# Minibinder against a tetratricopeptide repeat protein from Bdelloidea: edits at the interface

The target is a tetratricopeptide repeat protein from Bdelloidea, possibly one domain of it. Such proteins are built from repeated pairs of helices that often serve as docking surfaces for other proteins.

Target sequence: MGEHSKALLSLEKALEIIQKNHPSNHPLLANSYNNIGLVYDDMEEYSKALSCFEHALDIWQRALPPTHPDIKDVKKNIEIIKEKIITNS

Starting binder, a 91-residue minibinder: MSEEERRIQRIIDAIRRQLGQAAEDVEKLDRLRAAASPGSPEAREARELASFLTDYFNYALLAVEYLSERGAPPGELEELRRRIEELKSRA

## The site

The binder lays two helices on the target's helical surface. Three kinds of target surface matter. One is greasy: L8, L11, A14, I18, L28, L38 and V39. One is acidic: D41, D42, D70 and D73. The third is polar, with N31, N35 and the loop histidines H22 and H26.

In the starting design, binder helix 1 brings R7 to target D42, I11 to L38 and V39, R17 to D70, and Q18 and Q21 to N31. Binder helix 2 brings F52, Y56, Y59 and L62 to the greasy strip, D55 to H22, Y66 to A7, V39, M43 and D42, E69 to S5 and A7, and R70 to D42.

Every structure and every effect on binding described here comes from computation, not from a laboratory measurement. Each mutant is compared with the parent sequence, meaning the best design so far.

## R10S/L62V

This mutant carries two swaps. On helix 1, R10 sits loosely near target L38, D41 and N77. On helix 2, L62 packs against target S10 and L11. Together the swaps are expected to leave affinity about where it was, and the parent sequence stays unchanged. V62 still covers S10 and L11, while S10 of the binder keeps only a loose approach to L38. Valine is a slightly smaller greasy side chain than leucine, which probably explains why the packing survives.

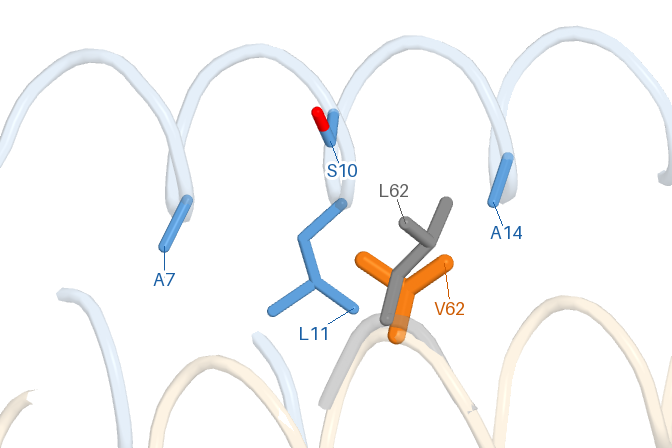
Close-up of L62V, with the old side chain in gray, the new one in orange and target residues A7, S10, L11 and A14 in blue. In every panel, a dashed line is a polar contact in that particular model; the text counts only contacts that most of the models share.

## I11A

I11 lies on helix 1, where its side chain packs against target L38 and V39. Swapping it for alanine is expected to reduce affinity severely, so I11 stays. A11 makes only faint contact with L38 and none with V39. The likely reason is lost greasy contact, since alanine is too short to fill the space isoleucine occupied. Binder Q21 and E69 also lose their hydrogen bonds to target N31 and S5.

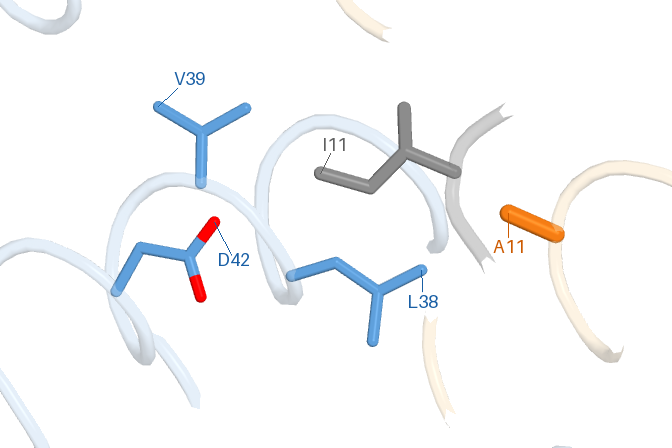
Close-up of I11A beside target residues L38, V39 and D42.

## D55N

D55, on helix 2, hydrogen-bonds to target H22 and packs against it. Asparagine has nearly the same size and shape but no charge. No real change in affinity is expected, and D55 is kept. N55 still hydrogen-bonds to H22, which suggests that a polar partner for the histidine matters more here than a negative charge.

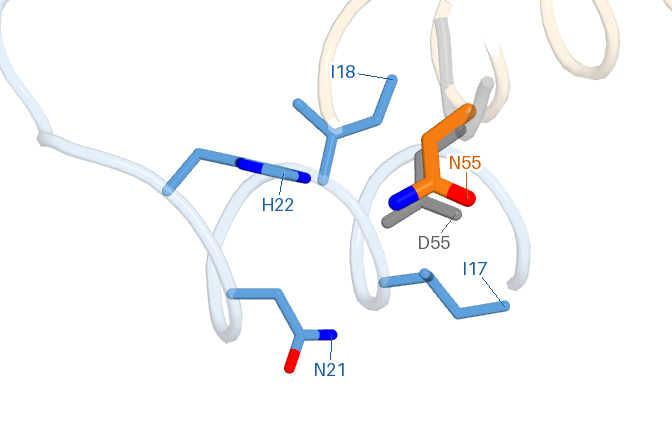
Close-up of D55N beside target residues I17, I18, N21 and H22.

## E69A

Near the end of the helix 2 contact surface, E69 hydrogen-bonds to target S5 and packs against A7. Here it becomes alanine. This mutant is expected to enhance affinity, and E69A is carried forward into the parent sequence. A69 gives up the hydrogen bond and settles against target E3 and H4, while binder Y66 and R70 now also touch H4. One plausible reason is that removing a negative charge close to the target's own E3 relieves some repulsion.

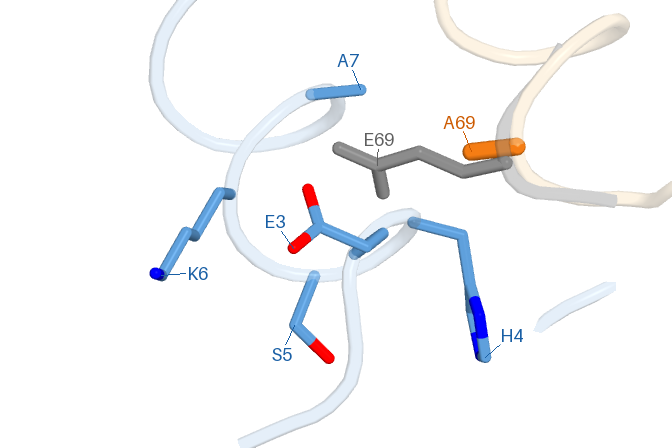
Close-up of E69A beside target residues E3, H4, S5, K6 and A7.

## R70W

R70, one position further along helix 2, forms a salt bridge with target D42 and packs against H4. The swap brings in tryptophan, which is large and aromatic but uncharged. Affinity is expected to drop sharply, and R70 remains. W70 still packs against H4, but nothing replaces the salt bridge to D42. Losing a positive charge opposite an acidic residue is the likely cause. Nearby, binder Y66 also loses its contacts with target H4 and M43.

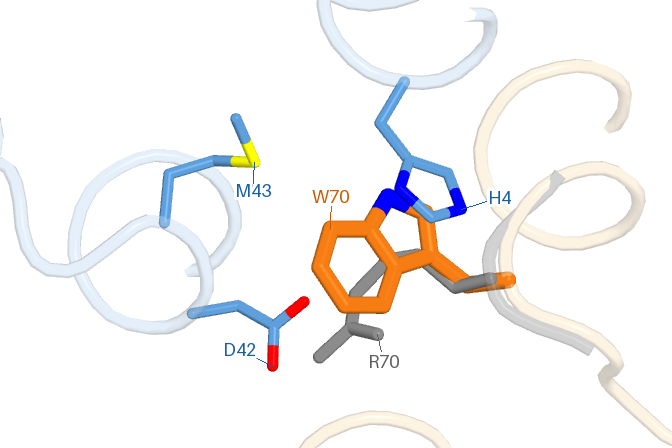
Close-up of R70W beside target residues H4, D42 and M43.

## L49V/L62I

Both swaps are on helix 2 and both exchange one greasy side chain for another. L49 lies at the margin, only just reaching target H26, and L62 packs against S10 and L11. The pair is expected to reduce affinity, so neither swap is kept. V49 loses its marginal contact, yet I62 still packs against S10 and L11. The contacts do not really explain the result, and the two swaps cannot be told apart.

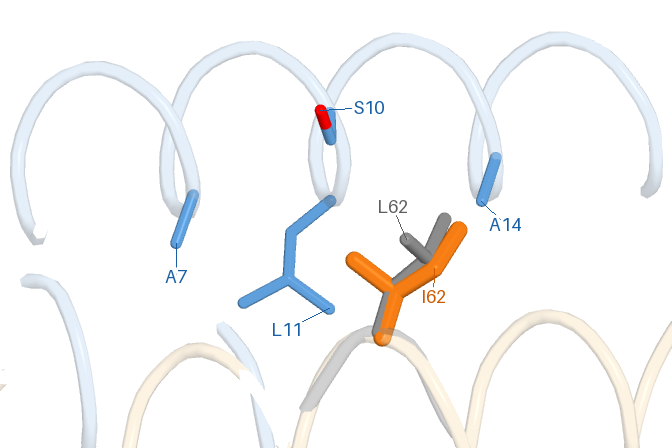
Close-up of L62I beside target residues A7, S10, L11 and A14.

## R7Y/I11G

This helix 1 mutant changes R7, which forms a salt bridge with target D42, and I11, which packs against L38 and V39. A severe loss of affinity is expected, and both original residues stay. Y7 packs against L38 and D42 but carries no charge to pair with the aspartate, and G11 has no side chain to offer and no lasting contact. The I11A result shows that trimming position 11 is costly on its own. How much R7Y adds remains unknown.

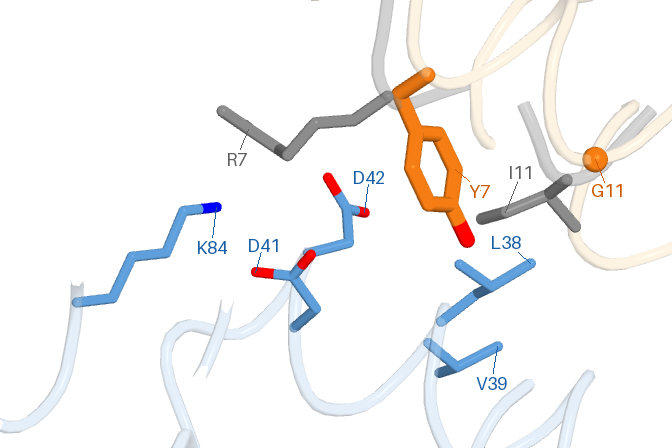
Close-up of R7Y and I11G beside target residues L38, V39, D41, D42 and K84.

## Q21R/Y56F

On helix 1, Q21 hydrogen-bonds to target N31 and D70. On helix 2, Y56 packs against L28. The mutant puts arginine at 21 and phenylalanine at 56. It is expected to enhance affinity, and both swaps join E69A in the parent sequence. R21 keeps the hydrogen bond to N31, forms a salt bridge with D70 and packs against L28. F56 covers L28 as the tyrosine did. The new charge pairing is a reasonable explanation, though the pair was not separated.

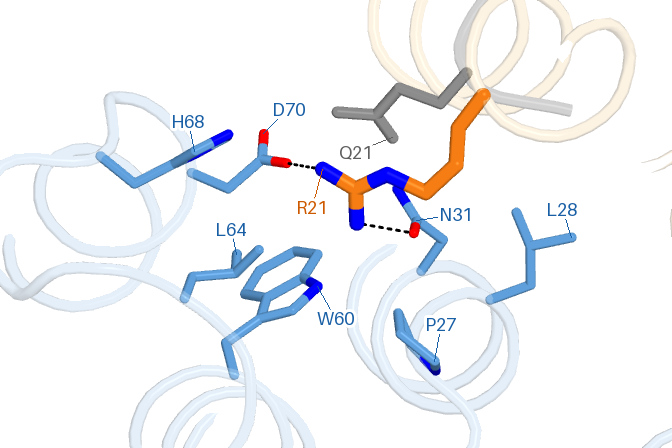
Close-up of Q21R beside target residues P27, L28, N31, W60, L64, H68 and D70.

## I11V/R70K

Both swaps are conservative. I11 on helix 1 packs against target L38 and V39, and R70 on helix 2 pairs with D42 and packs against H4. Even so, this mutant is expected to reduce affinity greatly, and neither swap is adopted. V11 and K70 keep all of those contacts, so the contact pattern does not account for the size of the loss. Valine is smaller than isoleucine, which may cost some packing, but the share owed to each swap is unknown.

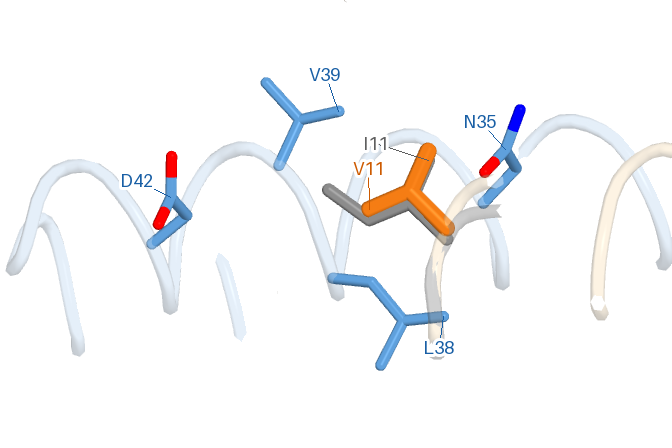
Close-up of I11V beside target residues N35, L38, V39 and D42.

## F56V

F56, introduced with Q21R, packs against target L28 from helix 2. Valine is much smaller and has no ring. Affinity is expected to improve, and V56 enters the parent sequence. This happens although V56 lets go of L28 and only grazes I18. New contacts appear elsewhere: binder Q18 hydrogen-bonds to target S32, D25 hydrogen-bonds to H26, and A63 packs against L11. Perhaps a smaller side chain gives its neighbors room, but contacts at position 56 itself do not explain the gain.

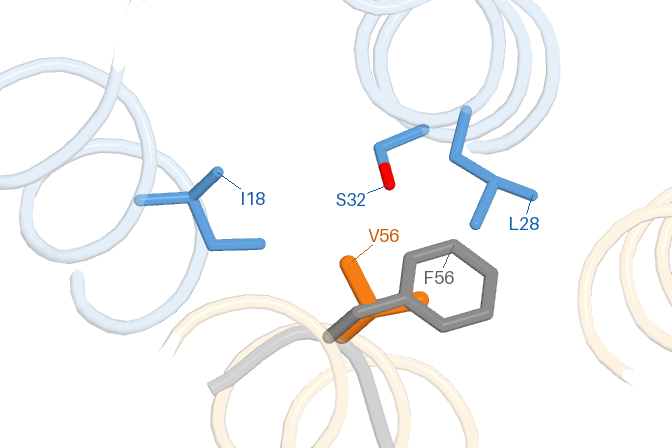
Close-up of F56V beside target residues I18, L28 and S32.

## F52H

F52 sits on helix 2, packed among target I18, H22, H26 and L28. Histidine keeps a ring but is smaller and polar. The swap is expected to reduce affinity drastically, and F52 stays. H52 hydrogen-bonds to H22 and H26 and packs against both, but it abandons I18 and L28. The greasy half of this pocket probably suits a polar ring poorly.

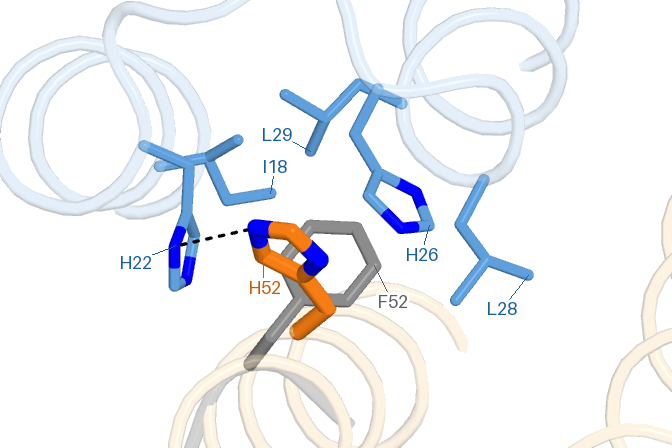
Close-up of F52H beside target residues I18, H22, H26, L28 and L29.

## D55L

At position 55 on helix 2, the aspartate again hydrogen-bonds to target H22 and packs against it. Leucine removes the polar group and adds greasy bulk. A large loss of affinity is expected, and D55 is retained. L55 turns to target A14 and I18, leaving H22 without its partner. Since asparagine kept that hydrogen bond at no clear cost, its loss is the likeliest reason here. Binder F52 and Y59 also give up some of their packing.

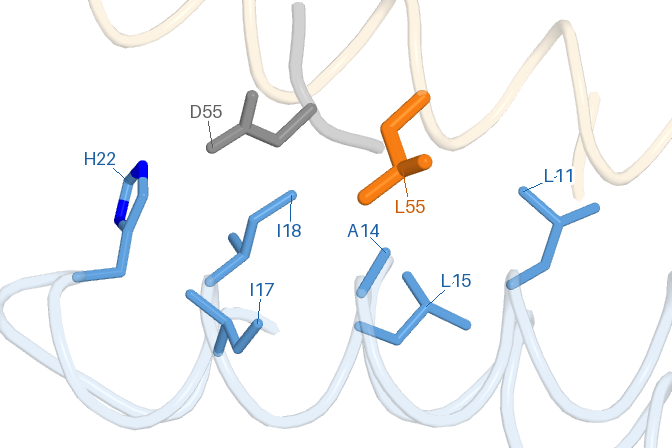
Close-up of D55L beside target residues L11, A14, L15, I17, I18 and H22.

## Q18N/R21Q

Two neighbors on helix 1 change together. Q18 packs against target N31 and hydrogen-bonds to S32 and N35. R21 pairs with D70, hydrogen-bonds to N31 and packs against P27 and L28. The mutant is expected to reduce affinity, and the parent sequence keeps both residues. The shorter N18 reaches only N31, while Q21 hydrogen-bonds to N31 and D70 without a charge. Lost reach and lost charge could both contribute, in unknown proportions.

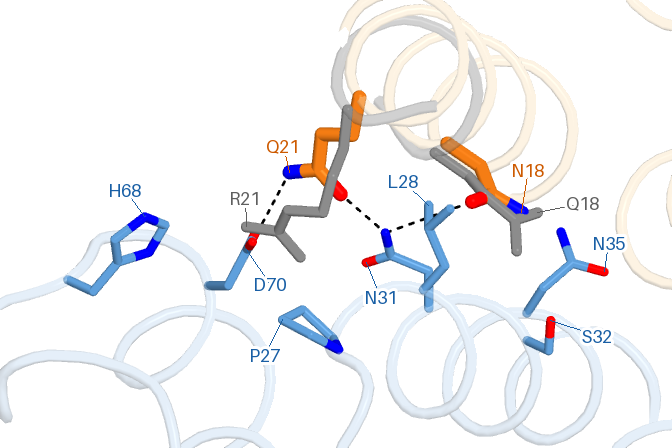
Close-up of Q18N and R21Q beside target residues P27, L28, N31, S32, N35, H68 and D70.

## I15L

I15, on helix 1, comes only loosely near target N35. Leucine has the same atoms in a different branching pattern. Affinity is expected to hold steady, and I15 stays. L15 is just as loosely placed beside N35, so little changes at the spot itself. The D25 and A63 contacts that appeared with F56V are gone here without a clear penalty, so they look like weak evidence for what drives binding.

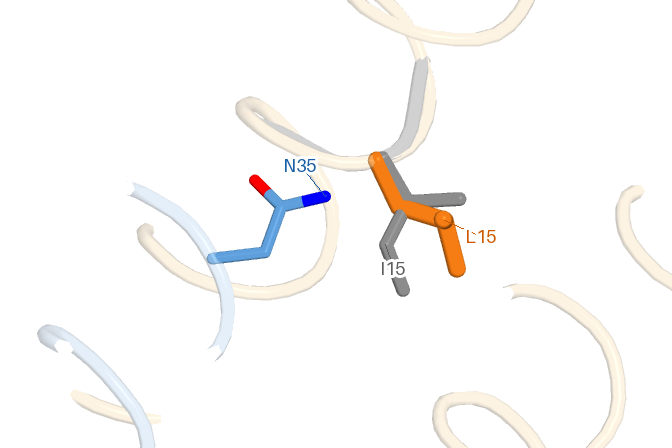
Close-up of I15L beside target residue N35.

## F52Y

Position 52 on helix 2 comes up again, with F52 packed against target I18, H22, H26 and L28. Tyrosine keeps the ring and adds a hydroxyl. This swap is expected to reduce affinity, though less than F52H, and F52 remains. Y52 holds all the same packing and gains hydrogen bonds to H26 and to the backbone of L29. The extra contacts therefore do not pay off. A polar group placed in largely greasy surroundings may be the cost.

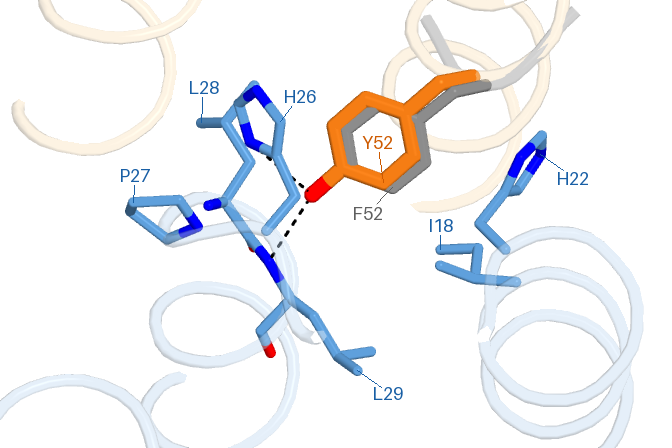
Close-up of F52Y beside target residues I18, H22, H26, P27, L28 and L29.

## Y59H

Y59, in the middle of helix 2, packs against target L11, A14, L15, I18 and S32, and hydrogen-bonds to the backbone of S32 and I36. With histidine in its place, affinity is expected to stay about the same, and Y59 is kept. H59 holds all of the packing but neither backbone hydrogen bond. The ring's packing may therefore matter more than those bonds.

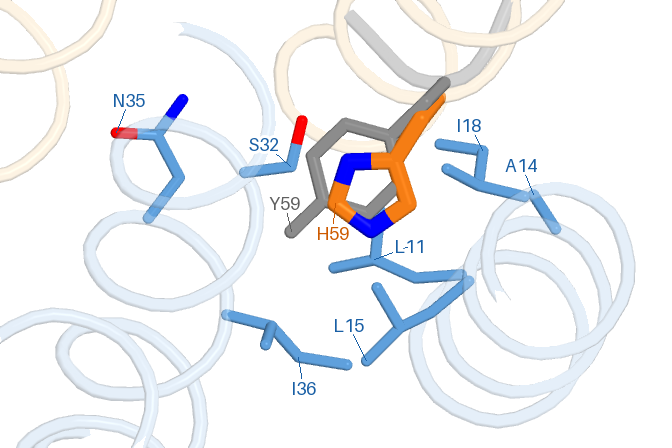
Close-up of Y59H beside target residues L11, A14, L15, I18, S32, N35 and I36.

## The best design

The overall best is the mutant reached at F56V. Relative to the starting binder it carries Q21R/Y56V/E69A, and it is expected to bind much more strongly than that start.

Final binder sequence: MSEEERRIQRIIDAIRRQLGRAAEDVEKLDRLRAAASPGSPEAREARELASFLTDVFNYALLAVEYLSARGAPPGELEELRRRIEELKSRA

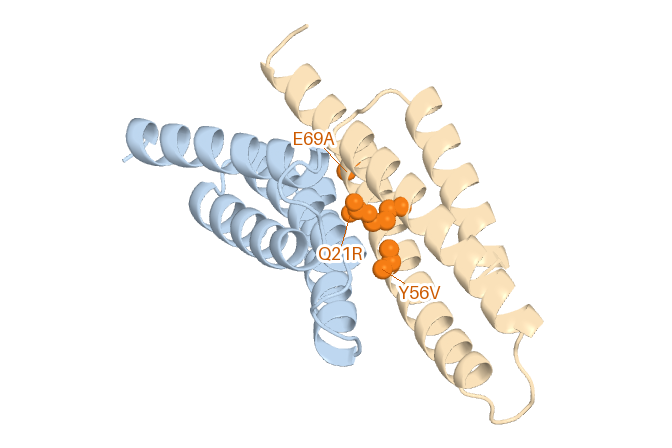
The whole final complex, with the target in pale blue, the binder in pale orange and the side chains that differ from the start as orange spheres.

## What this target wants from a binder

The predictions favor a full-sized, branched greasy side chain at position 11, against target L38 and V39. Alanine alone is costly there. Glycine and valine also appear in poor mutants, but always alongside another swap.

They favor phenylalanine at 52, where the ring meets I18 and L28 as well as the two histidines. Adding polarity there hurts, even when it brings new hydrogen bonds. Position 55 wants a small polar side chain that can hydrogen-bond to H22: aspartate and asparagine look equivalent, and leucine should be avoided. Position 59 wants a ring that packs on the greasy strip, and tyrosine or histidine will do.

Positive charge suits the acidic residues. Arginine at 70 pairs with D42, and tryptophan there is a poor trade. Lysine was tried only together with I11V, so its own effect is open. Arginine at 21, facing D70, appears in a better mutant and its removal in a worse one, but both times with a second swap. R7 and R17 make similar pairings, with D42 and D70, but neither was tested alone.

Small side chains are favored at two places on helix 2: alanine at 69, near E3 and H4, and valine at 56. Position 62 calls for a greasy side chain against S10 and L11, with leucine the safe choice. Position 15 tolerates either isoleucine or leucine.

The broader lesson is that counting contacts is not enough. F52Y gains them and is predicted to be worse, while F56V loses its main one and is predicted to be better. What a side chain brings in size, charge and polarity, and whether that matches the target surface beneath it, is the better first question.